The surface this binder covers is mostly β-strand, edged by loops and the start of a helix, and it mixes aromatic, aliphatic and charged side chains. It belongs to a plasmid maintenance system killer protein from the Parcubacteria group.

Target sequence: MREIRSAHFKRSYKKFAREIRVAFVKQMRFLLADMRHPSLRAKKYDETHGIWQARVTNNVRFYFTIEDDTYYLIEIEKHTD

Starting binder, a nanobody: QVQLQESGGGLVQAGGSLRLSCAASGISSSDNISAWYRQTPGKQRERIAIILDDGSTNYVDSVKGRFTISRDDAKNTMYLQMNSLIPEDTAVYYCNLRILIGRYMEDFWGRGTQVTVSS

In silico complex, binder last:
């Protein structure tokens, strides 16, 4: 598996503190190795468009689609629901 | 408003080639996924080719090696080069643009162009 980041994702990512970005790098290693890694808590977010949600931290999430061998990252944001 | 218009469809003999074009207008975001679909009567639309932001592509097995998706970002146009056509390729072909709005997606469709492959 490989990753691609949307321009929107890149802009959102730059706004986070370094500790969140370091946490994301760790979570991305888990995702590339096995999407079922329990730390990710990966789940379907939008069934219609095949969008997944996974955790960076308890209060930060990232969102992606799966296109064959590629994770396409579309958003990273605070989980403030 | 986003509008998509396909062109290049028509009647062609088996073994022949066609190039479909999809001109897009009204795009305000660079974050999008482009694809070609086709549909035969009584069946659901099938995605046959996709192109991602980095230019990587994927195809369904039935068209792999014969069809090529490409994109010209300067013209906001994507293409489907269809070679070695067979009668089973007869369908209405639709271009699809998925625009990313944060964690959401919005789909836009062309009106479709008929491709008919005669033996």

Residues are numbered sequentially along each chain, not by an antibody scheme. All structures and outcomes here are computational predictions, not measurements. Each candidate carries one binder mutation and is compared with the reference, the best design so far.

What does Arg103→Thr, in CDR3, do to predicted binding?

Result: It weakens it greatly. The arginine forms a salt bridge with the target's Glu77, hydrogen-bonds to Tyr45 and lies against Tyr63 and Glu75. With short, uncharged threonine the complex cannot be modelled reliably, which suggests that the arginine is an anchor.

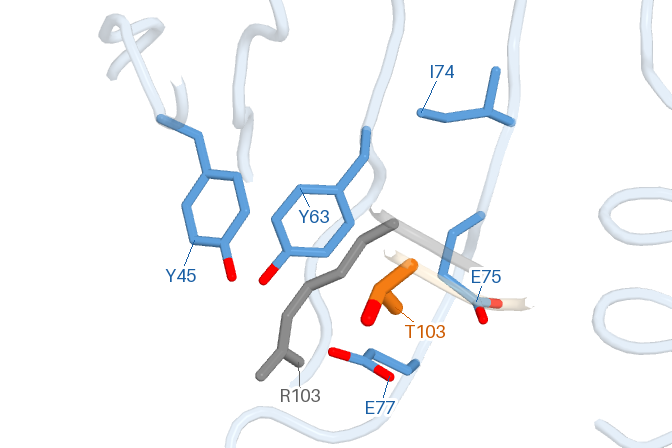
Arg103→Thr, overlaid on the reference pose, with the old side chain gray, the new one orange and target residues, including Tyr45, Tyr63 and Glu77, blue. Only one of the repeated predictions is pictured each time, with dashes for its possible hydrogen bonds; the text follows the consensus of the predictions, so the two can differ.

By your best estimate, does Ile33→Leu, in CDR1, strengthen, weaken or preserve binding?

Result: Preserves it, by this estimate. Both isomers rest against the target's Tyr72, which seems indifferent to where the side chain branches. Ile33 stays.

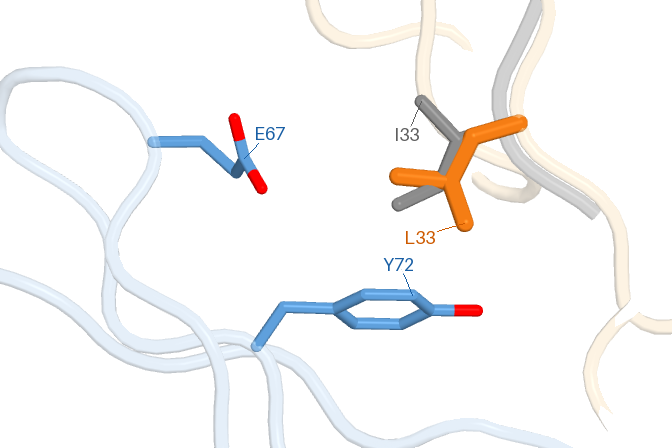
Ile33→Leu beside the target's Glu67 and Tyr72.

Is Glu106→Asp, in CDR3, predicted to be affinity-enhancing, affinity-reducing or affinity-neutral?

Result: Affinity-enhancing. The side chain shortens and keeps its charge, but neither version holds a lasting contact with the target, so contacts do not explain the gain. This candidate becomes the reference.

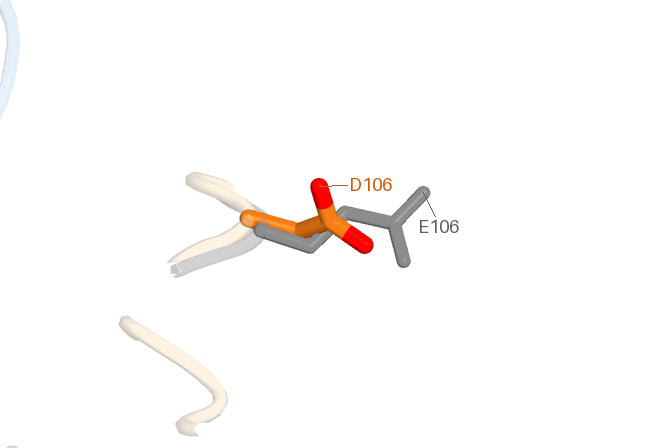
Glu106→Asp, with no target residue near enough to draw.

Does Arg103→Pro reduce the binder's predicted affinity?

Result: Yes, it seems to fall sharply. Proline still touches the target's Tyr45, Tyr63, Glu75 and Glu77, but offers neither the hydrogen bond nor the salt bridge, and may also constrain the loop. Elsewhere, the binder's Asp31 leaves the target's Ala7 for Arg11.

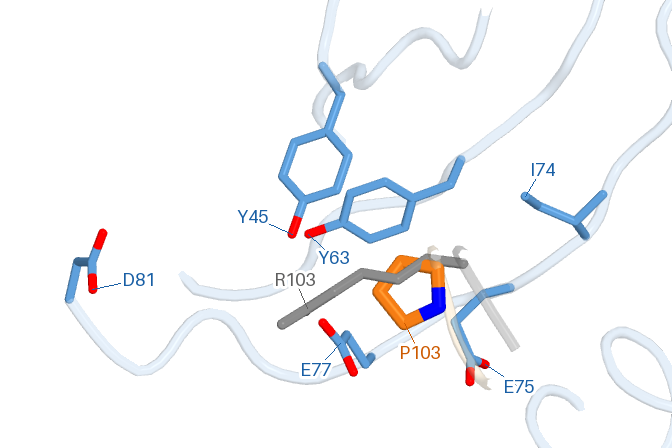
Arg103→Pro among the target's Tyr45, Tyr63, Glu75 and Glu77.

What does Met105→Tyr, in CDR3, do to modelled binding?

Result: It weakens it. Both residues touch the target's His49 and Ile51, but the hydrogen bond changes: methionine bonds to His49 through its own backbone, whereas tyrosine bonds to the backbone of His49. The rigid ring may be too bulky here.

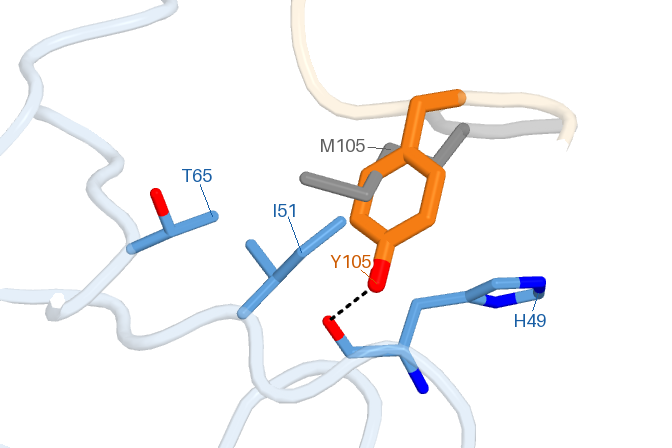
Met105→Tyr beside the target's His49, Ile51 and Thr65.

Would you estimate that Asn58→His, in CDR2, strengthens, weakens or preserves binding?

Result: Preserves it, by this estimate. Histidine keeps asparagine's contact with the target's Asp68 and adds a hydrogen bond to it, while the binder's Arg98 meets the target's His49. A bond to a loop carboxylate may gain little over bonding to water. Asn58 stays.

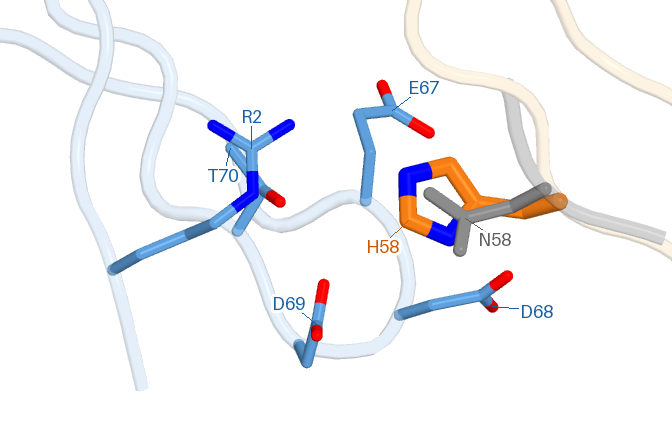
Asn58→His near the target's Glu67, Asp68 and Asp69.

How does the prediction categorise Ile50→Phe, in CDR2: affinity-enhancing, affinity-reducing or affinity-neutral?

Result: Affinity-neutral. Isoleucine touches the target's Glu67; the ring reaches Asp68 too, and the binder's Asn58 gains a hydrogen bond to that aspartate. Acidic neighbours probably offer little reward for extra hydrophobic surface. Ile50 stays.

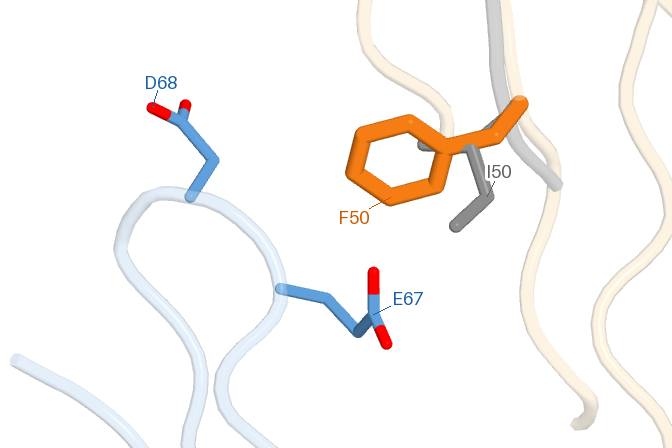
Ile50→Phe beside the target's Glu67 and Asp68.

Is Leu52→Phe, in CDR2, expected to reduce affinity?

Result: Yes, affinity seems to decrease. Phenylalanine keeps leucine's contacts with the target's Ile4, Glu67 and Thr70 and adds Tyr72. However, the binder's Asp31 loses its hydrogen bonds to the backbone of the target's Ala7 and His8, pairing with Arg11 instead. The larger ring may shift the fit, at a cost that new contacts do not repay.

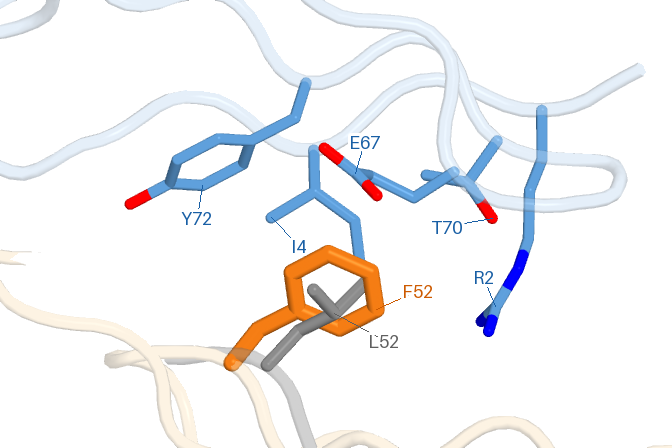
Leu52→Phe among the target's Ile4, Glu67, Thr70 and Tyr72.

What does Leu52→Val do to predicted binding?

Result: It weakens it greatly. Valine touches the target's Ile4 and Tyr72 but gives up Glu67 and Thr70. The binder's Ser56 loses its hydrogen bond to the target's Arg2, and Asp31 again trades Ala7 for Arg11. Valine seems too short to fill leucine's place.

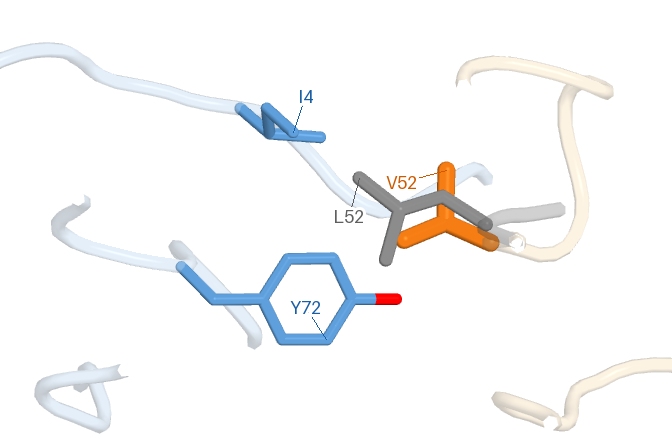
Leu52→Val by the target's Ile4 and Tyr72, with the reference overlaid on the new pose.

What is your estimate for Ser56→Gly, in CDR2: stronger, weaker or preserved binding?

Result: Preserved, by this estimate. Serine hydrogen-bonds to the target's Arg2, which glycine only grazes. That bond seems dispensable, perhaps because the binder's Asp54 already forms a salt bridge with the same arginine. Ser56 stays.

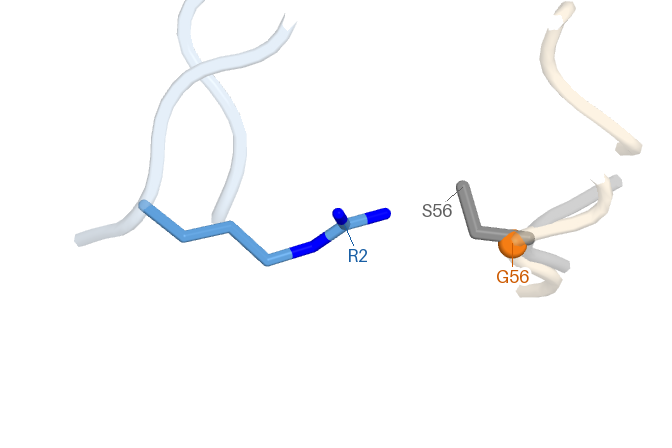
Ser56→Gly beside the target's Arg2.

In the prediction, is Arg103→Phe affinity-enhancing, affinity-reducing or affinity-neutral?

Result: Strongly affinity-reducing. The ring meets the same target residues as arginine, Tyr45, Tyr63, Glu75 and Glu77, without the hydrogen bond or salt bridge. Taken with threonine and proline, this suggests that filling the space is not enough beside two glutamates: charge and hydrogen bonding matter.

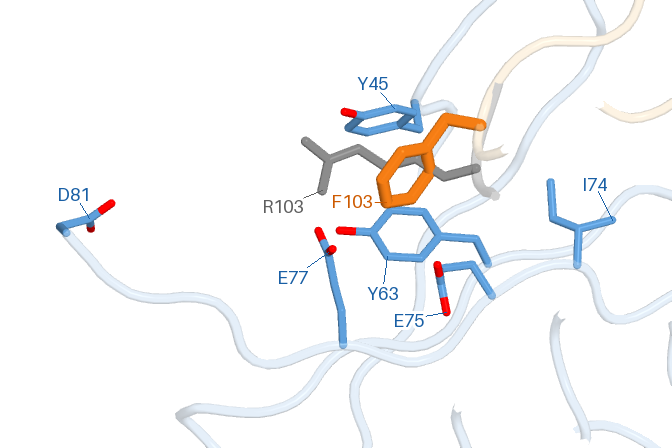
Arg103→Phe among the target's Tyr45, Tyr63, Glu75 and Glu77.

Does Met105→Ala reduce the binder's computed affinity?

Result: No, it seems to increase. Alanine gives up the target's Ile51 but still touches His49 and keeps its own backbone hydrogen bond to it. The binder's Arg98 now rests against His49 and bonds to its backbone, and Asn58 bonds to the target's Asp68. A small residue may let CDR3 settle better, consistent with the loss seen for tyrosine. This candidate becomes the reference.

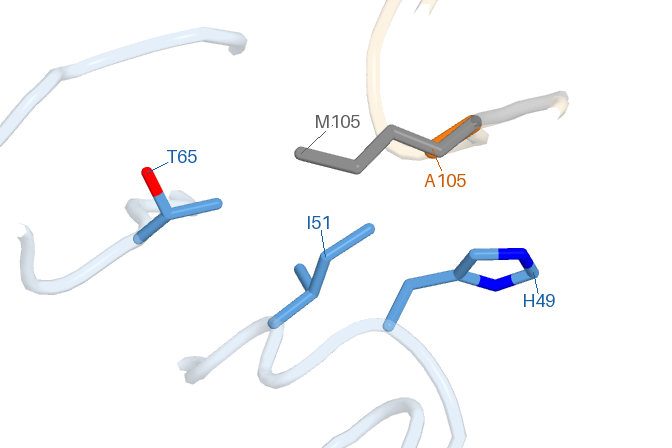
Met105→Ala beside the target's His49, Ile51 and Thr65.

What does Leu100→Phe, in CDR3, do to modelled binding?

Result: It strengthens it. Leucine touches the target's Tyr72 and Ile74; phenylalanine keeps both and extends to Ile51 and Thr65. The broad ring probably covers this largely hydrophobic strand surface more fully, perhaps using room that Met105 vacated. This candidate becomes the reference.

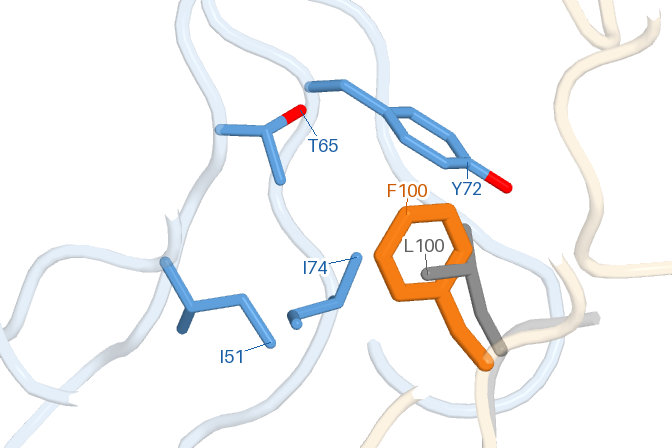
Leu100→Phe against the target's Ile51, Thr65, Tyr72 and Ile74.

By your best estimate, does Leu52→Gly strengthen, weaken or preserve binding?

Result: Weakens it greatly, by this estimate. Leucine's contacts with the target's Ile4, Glu67 and Thr70 vanish. The binder's Asp31 also stops resting against the target's Ser6 and Ala7, and its Asp53 against Tyr72. With larger and smaller replacements all faring worse, leucine's size and shape appear to help seat its neighbours.

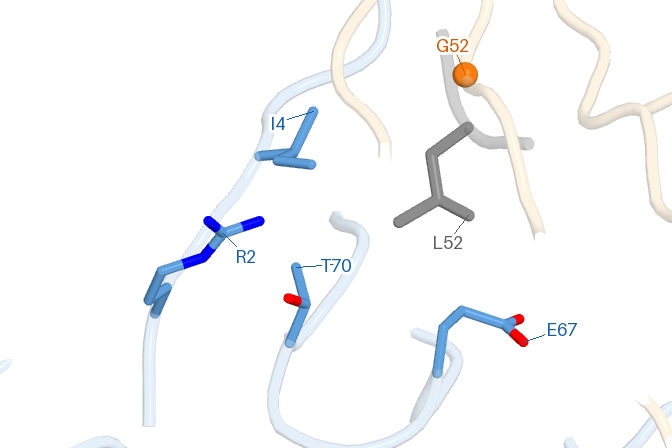
Leu52→Gly near the target's Ile4, Glu67 and Thr70.

Is Arg98→Asn, in CDR3, predicted to be affinity-enhancing, affinity-reducing or affinity-neutral?

Result: Affinity-reducing. Arginine lies against the target's His49 and hydrogen-bonds to its backbone. Asparagine keeps no stable contact, probably because it cannot reach that loop.

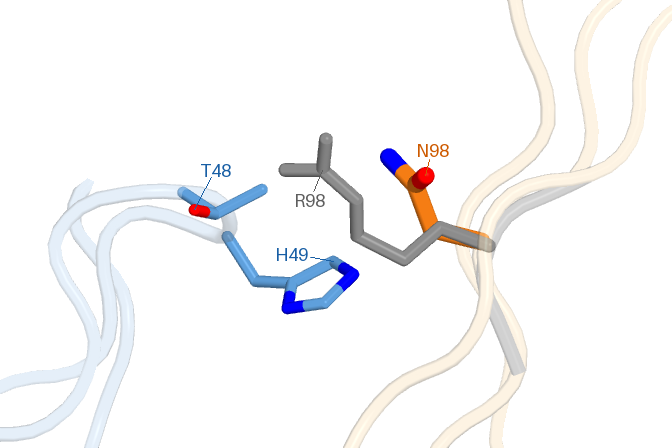
Arg98→Asn near the target's Thr48 and His49.

Does Asp31→Met, in CDR1, reduce predicted affinity?

Result: Yes, affinity seems to decrease. Aspartate touches the target's Ser6 and Ala7 and hydrogen-bonds to the backbone of Ala7 and His8. These begin a helix, where free backbone NH groups typically welcome a carboxylate. Methionine cannot play that role and loses contact. New contacts from the binder's Asn32 to the target's Tyr72, and from its Tyr104 to Tyr45, do not compensate.

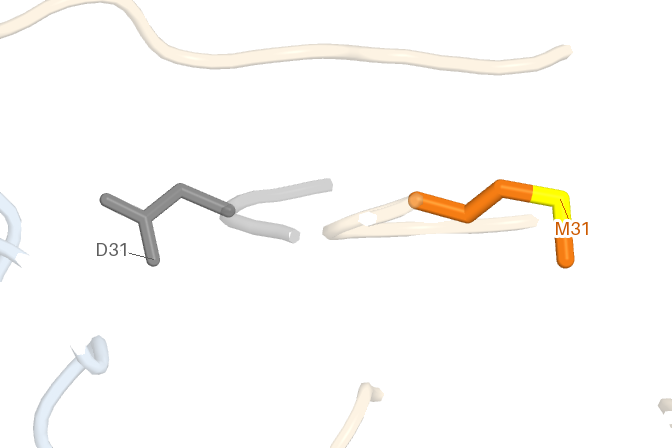
Asp31→Met, with the reference overlaid on the new pose and no target residue near enough to draw.

The best design carries Glu106→Asp, Met105→Ala and Leu100→Phe, all in CDR3, and is predicted to bind far better than the starting nanobody.

Final sequence: QVQLQESGGGLVQAGGSLRLSCAASGISSSDNISAWYRQTPGKQRERIAIILDDGSTNYVDSVKGRFTISRDDAKNTMYLQMNSLIPEDTAVYYCNLRIFIGRYADDFWGRGTQVTVSS

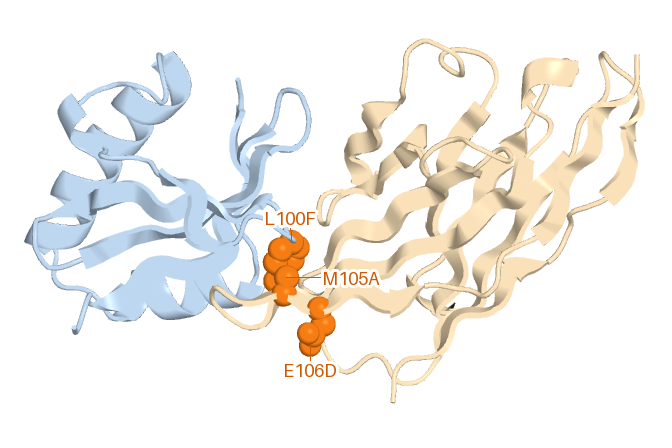
The final complex, with the target pale blue, the binder pale orange and the mutated side chains as orange spheres.

For this target, the predictions favor a binder with arginine at 103, facing the target's Tyr45 and Glu77, and leucine at 52, against Ile4, Glu67 and Thr70. They favor an aromatic ring at 100 over the target's Ile51, Thr65, Tyr72 and Ile74, and aspartate at 31 by the helix start. The target's His49 is best met by a long hydrogen-bond donor at 98 and a small residue at 105. Aspartate is preferred to glutamate at 106, for reasons that remain unclear.

Binder positions 33, 50, 56 and 58 each tolerate the one replacement tried, and extra contacts with the target's Asp68 alone bring no clear gain. The predictions argue against removing the charge at 103, resizing 52, shortening 98, and placing a bulky ring at 105 or a hydrophobic side chain at 31.